Interviewer: The target is a DUF6984 domain-containing protein from Bacteroidota: MAERREVREEELVLVKHLIQLGGENPSDFELPMMVDDYENAVMGSINFTEPEKSPYKGDIVQVVYRDVDRVPVVITLTKNENNEILDMDFWKKDFSKLQQYPKPEDVQIFNNNGLV

The starting binder is a nanobody, numbered sequentially along its chain: QVQLVESGGGLVQAGDSLRLSCAASGRTSGVNGYGWFRQAPGKERERVASIDYLLRSIDYADSVKGRFTISRDNAKRTLYLQMNTLKPEDTAVYYCAAIERGDLFYWGQGTQVTVSS

Predicted complex (target, then binder):
């Protein structure tokens, strides 16, 4: 696990926006000031709450934007079984490094959950 | 968690073909993508080819389009990279990667490919 670090302003702004897009109120969540990057992350994903403490419950919302290289990025905000924000994961279509973090106005609701 | 073992690297001449293999073992149920990456001396690691099961796409770096083909045999849990018409510029350590939801990369140890002019 990477060491915990202070959450960046751009991350905090984005997560609050995503909670609202998911139809929930950001004030109903206690957002930690310290986050973890995913081990070996290249696409920008972070953990807000340690996953071993309470398991994943479901997605709050999925959104999509295009990075500056025109590659789509799907972002998923999740919650655990204690209704805490669990993580904000980034999935870039070609698995290349994230080049520019999105602003809230750049993202839109992703209406396809993807299939594997 | 998933473990990856690459094979098939070696020394070849320009114009030759090679096929890289990446055997996956352990837990793969959370893996939603696989890729081949490479790192040449003095350069950053770059994506060569990828299969994205979440967005249902196959993508290639421009430098290898038409020459390289990524594929996977699900029954054997093996990822392949067929490399045709190799050039000296393809010389690199090639890495297999498995990607889980949430930007979790699992890497193999890499296999050297060297293409002589």
């Amino acid at each position: 696990m990477a060491e915990r670090r202070e959450v960046r302003e751009e991350e905090l702004v984005l997560v609050k926006h995503l909670i609202q897009l998911g139809g929930e109120n950001p004030s109903d969540f206690e957002l930690p000031m310290m986050v973890d990057d995913y081990e070996n992350a290249v696409m920008g994903s972070i953990n807000f709450t340690e996953p071993e403490k309470s398991p994943y419950k479901g997605d709050i919302v999925q959104v999509v934007y295009r990075d500056v290289d025109r590659v789509p990025v799907v972002i998923t905000l999740t919650k655990n079984e204690n209704n805490e924000i669990l993580d904000m994961d980034f999935w870039k279509k070609d698995f290349s490094k994230l080049q520019q973090y999105p602003k809230p106005e750049d993202v839109q609701i992703f209406n396809n959950n993807g299939l594997v | 968690q998933v473990q990856l073992v690459e094979s098939g690297g070696g020394l070849v001449q320009a114009g030759d073909s090679l096929r890289l293999s990446c055997a996956a073992s352990g837990r793969t149920s959370g893996v939603n993508g696989y890729g081949w990456f490479r790192q040449a001396p003095g350069k950053e690691r770059e994506r060569v080819a990828s299969i994205d099961y979440l967005l249902r796409s196959i993508d290639y770096a421009d430098s290898v389009k038409g020459r390289f083909t990524i594929s996977r045999d699900n029954a054997k849990r093996t990822l392949y990279l067929q490399m045709n018409t190799l050039k000296p510029e393809d010389t690199a350590v090639y890495y297999c990667a498995a990607i889980e939801r949430g930007d979790l990369f699992y890497w193999g140890q890499g296999t050297q490919v060297t293409v002589s002019s």

Designer: All structures and outcomes here are computed predictions, untested by experiment.

Interviewer: Take p.Gly33Arg, p.Leu54Gly and p.Glu100Gly, in the binder's CDR1, CDR2 and CDR3 loops respectively. Leu54 rests on target Trp91, which the other two graze, and Gly33 also brushes target Phe95. What happens?

Designer: Computed binding goes down, and the variant has no reliable placement. Removing leucine's contact or crowding position 33 could be responsible.

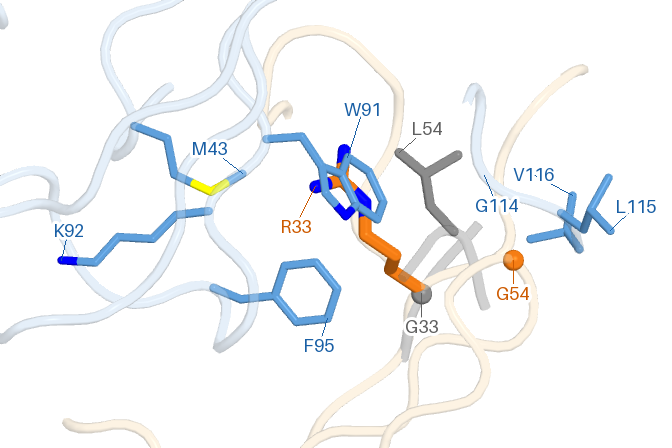
Substitutions p.Gly33Arg and p.Leu54Gly overlaid on the baseline pose near target Trp91 and Phe95, with old side chains gray, new ones orange and target residues blue. These views use one predicted model apiece and draw its polar contacts as dashes; a bond that most other predictions lack is treated as absent in the text.

Interviewer: What about p.Asp103Tyr and p.Leu104Phe in CDR3? Asp103 hydrogen-bonds to the backbone of target Val42, Met43 and Gly44, while Leu104 has no lasting contact.

Designer: Computed binding falls sharply, leaving the pose uncertain. A small carboxylate suits a loop's backbone NH groups, and tyrosine probably cannot take its place.

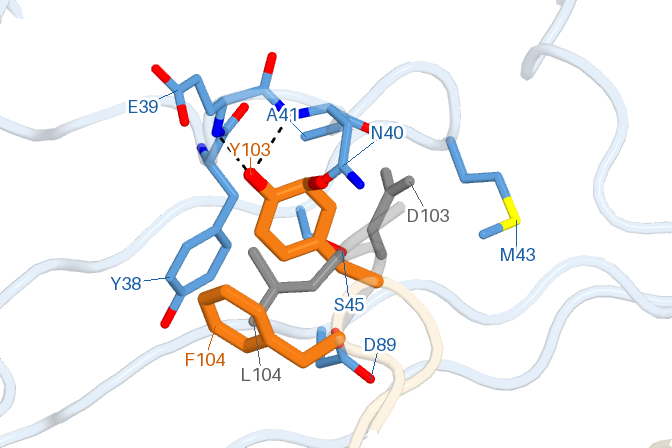
Substitutions p.Asp103Tyr and p.Leu104Phe near target Tyr38, Met43 and Ser45.

Interviewer: Next come p.Asp52Glu and p.Tyr53Arg in CDR2, with p.Arg101Pro in CDR3. Asp52 hydrogen-bonds to target Trp91, Tyr53 has no regular partner, and Arg101 forms salt bridges with target Asp59 and Asp89.

Designer: There is a large drop in computed binding, with no dependable structure. Proline removes the charge and restricts the backbone, a plausible cause, though the other substitutions may contribute.

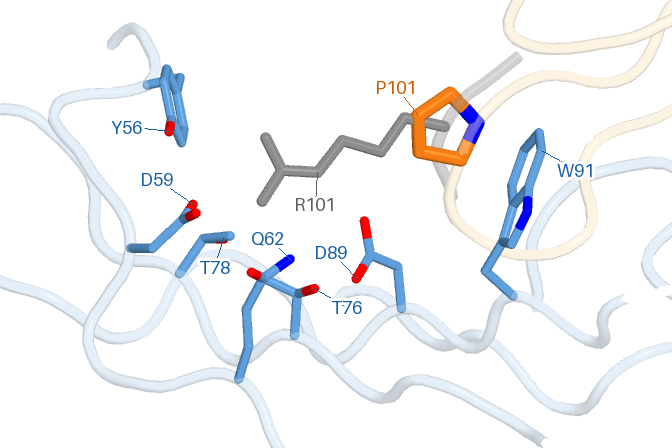
Substitution p.Arg101Pro overlaid on the baseline pose near target Asp59, Thr76 and Asp89.

Interviewer: How about p.Tyr34His, p.Ser57Ala and p.Asp103Glu? Tyr34 in CDR1 skims target Phe95, Ser57 in CDR2 meets target Lys93, and Asp103 holds the target's Val42 loop.

Designer: Computed binding goes far down, and the new contacts are unclear. Glutamate keeps the charge, so if position 103 is responsible, side-chain length matters too.

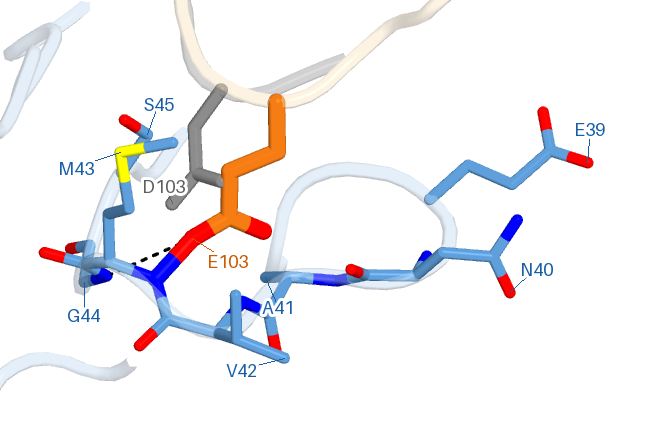
Substitution p.Asp103Glu beside target Val42, Met43 and Gly44.

Interviewer: And p.Leu55Met with p.Asp103Gly? Leu55 in CDR2 lies against target Val74, Trp91, Lys93 and Phe110, and Asp103 has its backbone hydrogen bonds.

Designer: Computed binding decreases. No pose is trustworthy, but glycine has no side chain to accept those bonds, which seems likelier to matter than exchanging one hydrophobic residue for another.

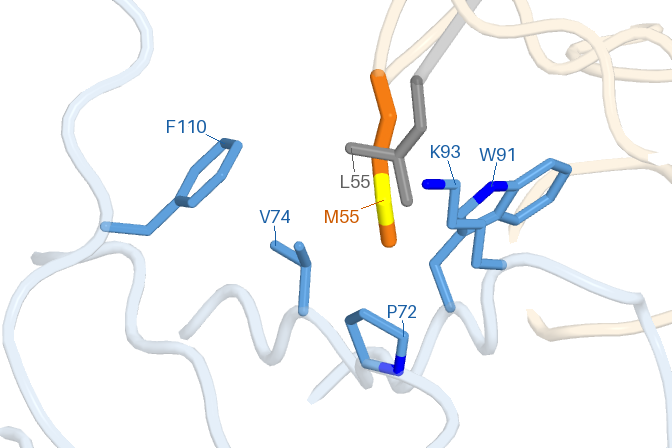
Substitution p.Leu55Met among target Val74, Trp91 and Phe110.

Interviewer: What do p.Asp52Asn and p.Leu55Phe do? Asp52 sits against target Trp91 and Phe95, and Leu55 covers the neighbouring patch around target Val74.

Designer: Computed binding goes up, making this the baseline. Asn52 keeps the hydrogen bond to Trp91 and adds bonds to the backbone of target Lys92 and Lys93. Phe55 reaches target Pro72 but leaves Phe110, while binder Arg101 trades target Asp59 for Asp87. An amide can donate hydrogen bonds where aspartate cannot, and a ring offers a broader nonpolar face. Either could explain the gain.

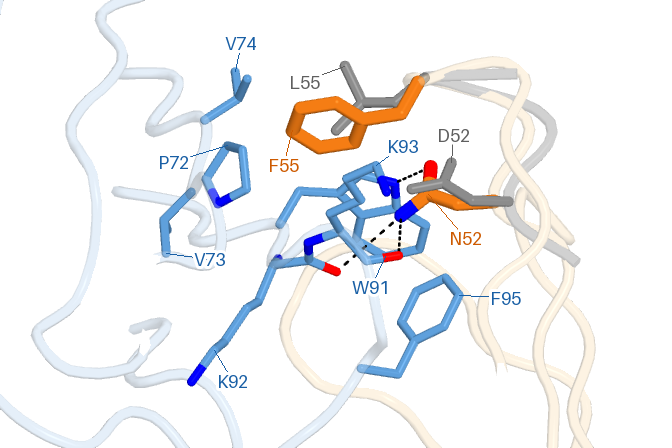
Substitutions p.Leu55Phe and p.Asp52Asn with target Pro72, Trp91, Lys92 and Lys93.

Interviewer: Consider p.Gly33Gln, p.Asn52Phe and p.Asp103Thr. Gly33 lies just within reach of target Trp91 and Phe95, while Asn52 and Asp103 both bond to target backbone.

Designer: Down goes computed binding, by a wide margin. The placement is unresolved, but disturbing both polar anchors at once is a likely cause.

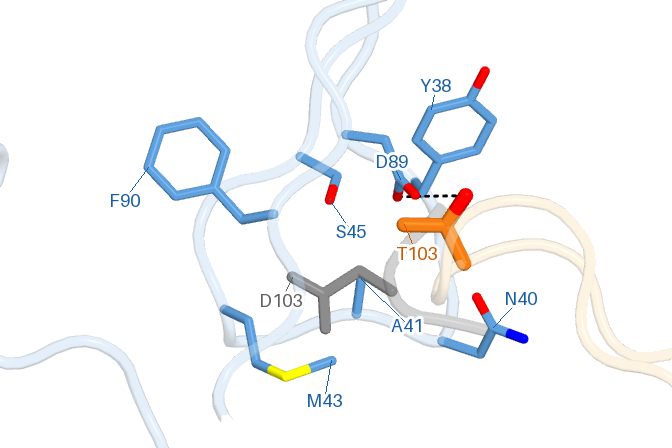
Substitution p.Asp103Thr near target Ala41, Met43 and Ser45.

Interviewer: Within CDR2, what of p.Ser50Ala and p.Ser57Thr? Ser50 touches target Phe95, and Ser57 now only grazes target Lys93.

Designer: Computed binding goes down. Ala50 keeps Phe95 and Thr57 settles against Lys93. Some contacts appear elsewhere, but binder Arg47 loses its salt bridge to target Asp94, and binder Asn52 its hydrogen bond to target Trp91. Those polar losses may outweigh the added packing.

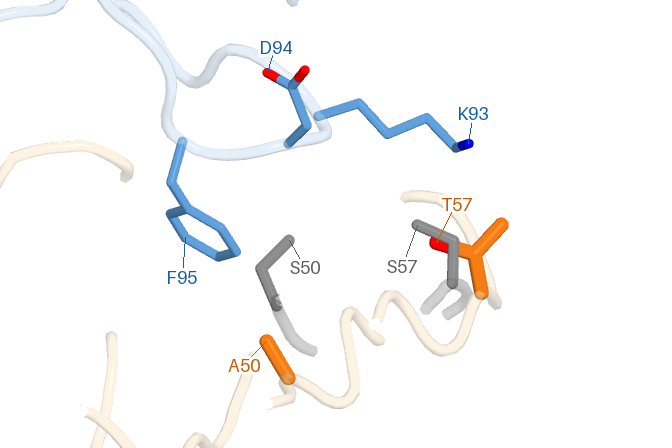
Substitutions p.Ser50Ala and p.Ser57Thr beside target Lys93, Asp94 and Phe95.

Interviewer: Another variant has p.Asp59His and p.Asp103Phe. The binder's own Asp59, in CDR2, forms a salt bridge with target Lys93, and Asp103 bonds along the target backbone from Val42 to Ser45.

Designer: Computed binding drops steeply, without a credible pose. Both carboxylates have polar partners, so losing either could be costly.

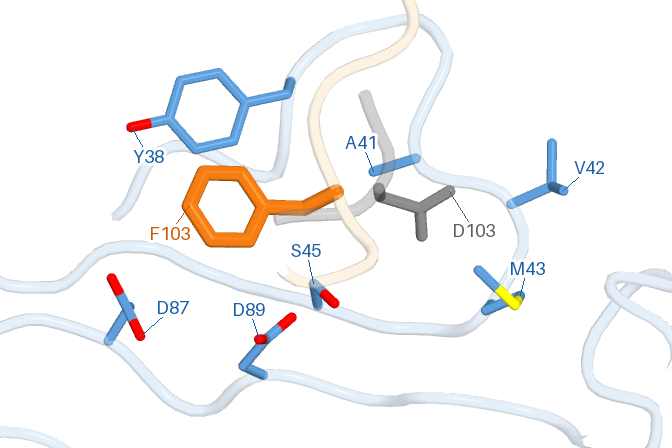
Substitution p.Asp103Phe near target Val42, Met43 and Ser45.

Interviewer: What follows from p.Leu54Tyr and p.Ser57Ile? Leu54 contacts target Val74, Trp91 and Leu115, and Ser57 is at the edge of target Lys93.

Designer: A large fall in computed binding. The bulkier side chains may fit poorly, but the structure is too uncertain to show it.

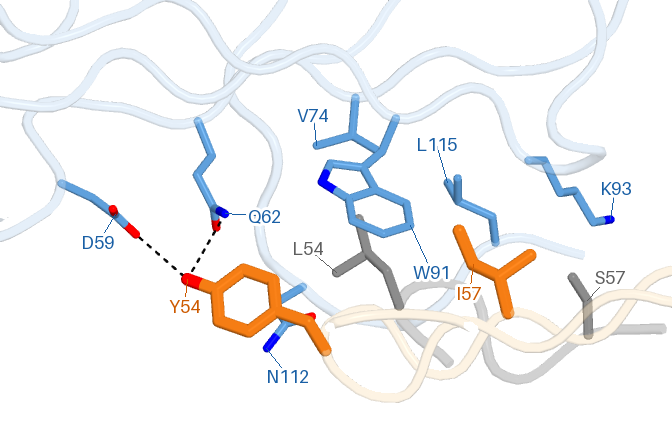
Substitutions p.Leu54Tyr and p.Ser57Ile near target Val74, Trp91 and Lys93.

Interviewer: And p.Leu54Lys with p.Ser57Asn, starting from those same contacts?

Designer: Computed binding declines. Lys54 keeps target Val74 and Trp91 but not Leu115, and Asn57 meets target Lys93. Binder Asn52 stops packing against Lys93, and binder Asp59 against target Asp94. A charge may be unwelcome on this nonpolar patch, or the disturbed neighbours may be to blame.

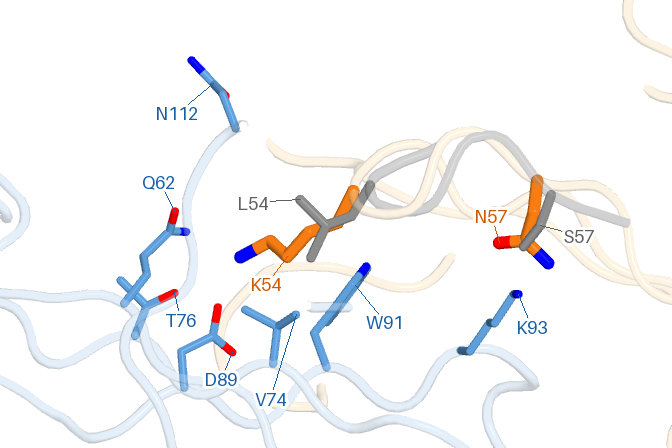
Substitutions p.Leu54Lys and p.Ser57Asn with target Val74, Trp91 and Lys93.

Interviewer: How do p.Leu54Ile and p.Gly102Leu fare? Leu54 lies on that patch, and Gly102 in CDR3 makes a backbone hydrogen bond to target Asp89.

Designer: Computed binding rises, and both enter the baseline. Leu102 keeps the backbone bond and lays its side chain against target Tyr38, Asp87 and Asp89, whereas Ile54 retains only target Trp91. Filling space that glycine leaves empty looks the likelier benefit, although the substitutions are not tested separately.

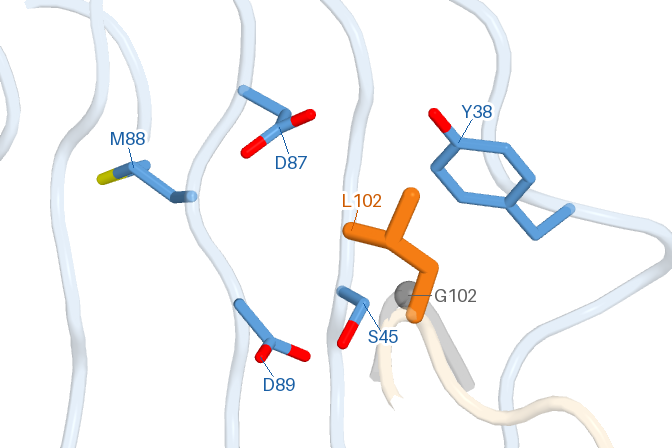
Substitution p.Gly102Leu beside target Tyr38, Asp87 and Asp89.

Interviewer: In CDR3, take p.Ile99Leu and p.Leu102Asn. Ile99 leans on target Trp91 and Phe95, and Leu102 has the contacts just described.

Designer: Computed binding goes down heavily. Leu99 keeps both aromatic partners and adds target Met43. Asn102 retains the backbone bond and target Tyr38, but no longer packs against Asp87 and Asp89. That suggests leucine's nonpolar bulk matters at 102, though altered branching at 99 could also hurt.

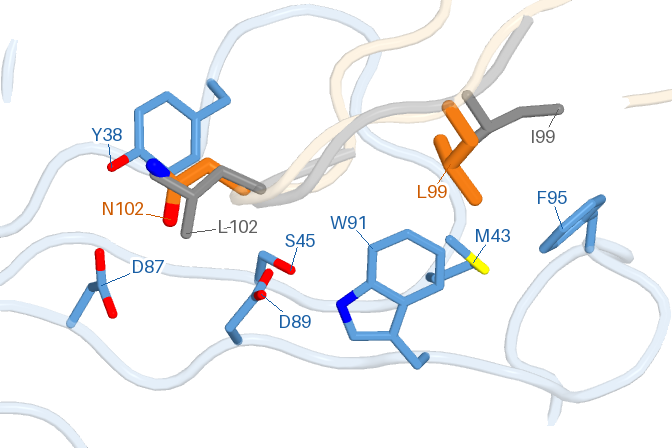
Substitutions p.Leu102Asn and p.Ile99Leu with target Tyr38, Asp89, Trp91 and Phe95.

Interviewer: What about p.Arg56His and p.Arg101Asn? Arg56 in CDR2 brushes target Val116, and Arg101 pairs with target Asp87 and Asp89.

Designer: This variant lowers computed binding. His56 has no stable partner. Asn101 touches Asp89 and hydrogen-bonds to target Trp91, which probably does not repay the lost salt bridges on this acidic surface.

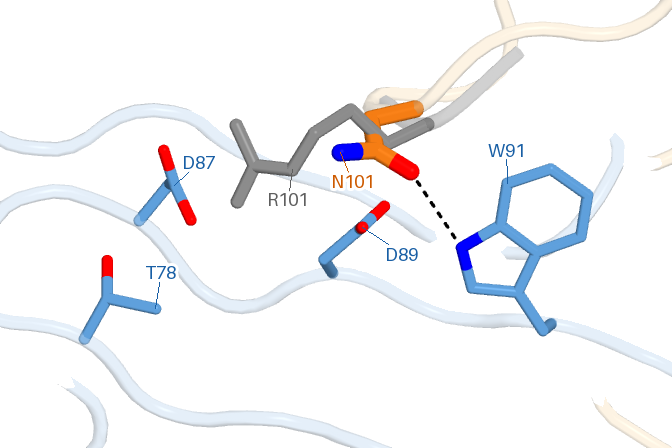
Substitution p.Arg101Asn near target Asp87, Asp89 and Trp91.

Interviewer: Now p.Phe55Tyr, p.Arg101Leu and p.Leu102Ile. Phe55 contacts target Pro72, Val73, Val74, Lys93 and Val116, while Arg101 and Leu102 share target Asp87 and Asp89.

Designer: Computed binding plunges, and the contacts cannot be read reliably. Losing arginine's charge is again a suspect, alongside the added hydroxyl at 55 and the different shape at 102.

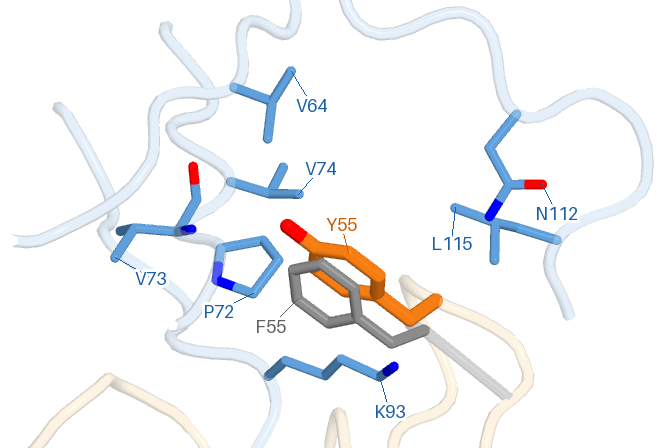
Substitution p.Phe55Tyr near target Pro72, Val74 and Lys93.

Interviewer: And p.Asn52Ser, p.Asp103Lys and p.Phe105Trp? Asn52 bonds to the backbone of target Lys92 and Lys93, Asp103 to target Met43 through Ser45, and Phe105 in CDR3 touches target Val42 and Met43.

Designer: Computed binding is much lower, with no settled pose. Lysine puts a hydrogen-bond donor where the loop appears to need an acceptor, though the other changes could add to the loss.

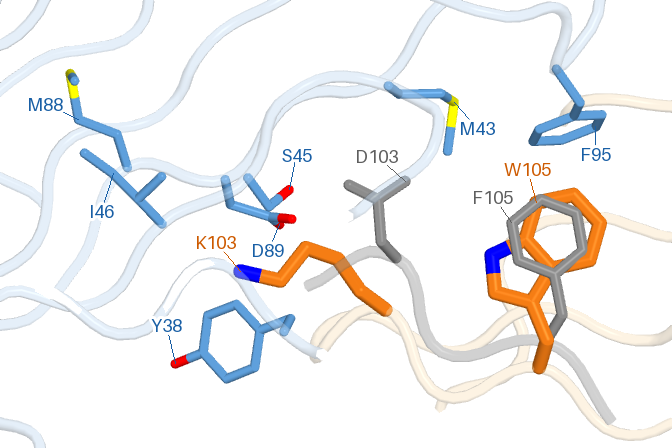
Substitutions p.Asp103Lys and p.Phe105Trp overlaid on the baseline pose near target Met43, Ser45 and Phe95.

Interviewer: What happens with p.Phe55Leu, p.Leu102Asp and p.Asp103Asn? Phe55 covers the target's Pro72 patch, Leu102 adjoins target Asp87 and Asp89, and Asp103 holds the same loop.

Designer: Computed binding sinks a long way, and the arrangement is uncertain. Asp102 would probably be repelled by the target's aspartates, while the variant also gives up the ring at 55 and the charge at 103.

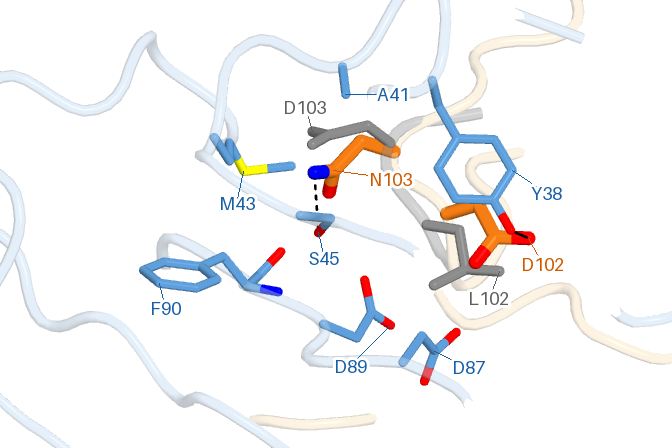
Substitutions p.Asp103Asn and p.Leu102Asp near target Ser45, Asp87 and Asp89.

Interviewer: Take p.Asn32Leu in CDR1 and p.Ile54Met in CDR2. Both existing residues rest against target Trp91.

Designer: Computed binding goes up, and this variant becomes the baseline. Both keep Trp91, and Met54 also reaches target Val74, although binder Phe55 loses target Val73. Leucine may suit the indole ring better than a polar amide does, and flexible methionine may follow the surface better than isoleucine.

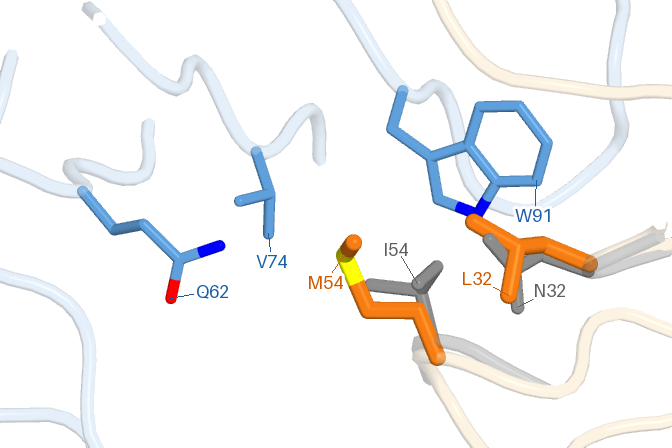
Substitutions p.Ile54Met and p.Asn32Leu with target Gln62, Val74 and Trp91.

Interviewer: How about p.Gly33Ser, p.Arg56His and p.Leu104Lys? Gly33 skims target Trp91 and Phe95, and neither Arg56 nor Leu104 has a persistent contact.

Designer: Computed binding increases, and all three are kept. Ser33 fits against both aromatic rings, His56 just grazes target Asn112, and Lys104 finds no steady partner. Binder Phe37 gains target Phe95, and binder Met54 and Phe55 gain target Phe110. Meanwhile, binder Arg47 loses its salt bridge and hydrogen bond to target Asp94, and binder Ser50 leaves Phe95. Serine may fill a small gap, but its contribution is not isolated.

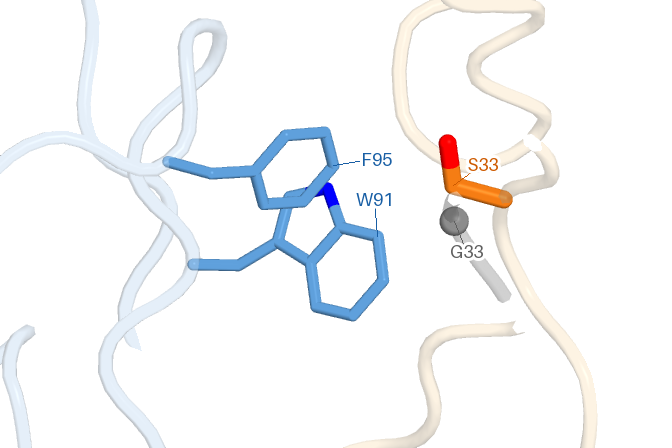
Substitution p.Gly33Ser beside target Trp91 and Phe95.

Interviewer: Which design comes out best overall?

Designer: That one, with computed binding far above the start. It carries p.Asn32Leu, p.Gly33Ser, p.Asp52Asn, p.Leu54Met, p.Leu55Phe, p.Arg56His, p.Gly102Leu and p.Leu104Lys, and its interface is confidently predicted.

Its sequence is: QVQLVESGGGLVQAGDSLRLSCAASGRTSGVLSYGWFRQAPGKERERVASINYMFHSIDYADSVKGRFTISRDNAKRTLYLQMNTLKPEDTAVYYCAAIERLDKFYWGQGTQVTVSS

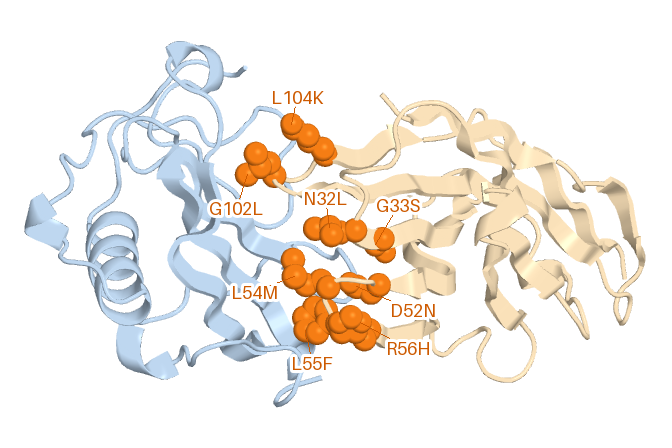
The whole final complex, with the target pale blue, the binder pale orange and side chains that differ from the start as orange spheres.

Interviewer: So what does this target want from a binder?

Designer: The predictions favor nonpolar cover over target Val74, Trp91 and Phe95, supplied by binder Leu32, Met54, Phe55, Ile99 and Phe105, with a small residue at 33. Around that core, they favor an amide at 52 for target Trp91 and the nearby backbone, aspartate at 59 opposite target Lys93, arginine at 101 facing the target's acidic strands, and leucine at 102 beside target Tyr38.

They also favor keeping binder Asp103 against the target loop from Val42 to Ser45. Every variant replacing it lowers computed binding, as does every variant replacing binder Arg101 or Ser57. Other choices to avoid are glycine, lysine or tyrosine at 54, long side chains at 33, and polar or acidic ones at 102. Because substitutions always come in combination, each of these preferences remains an inference.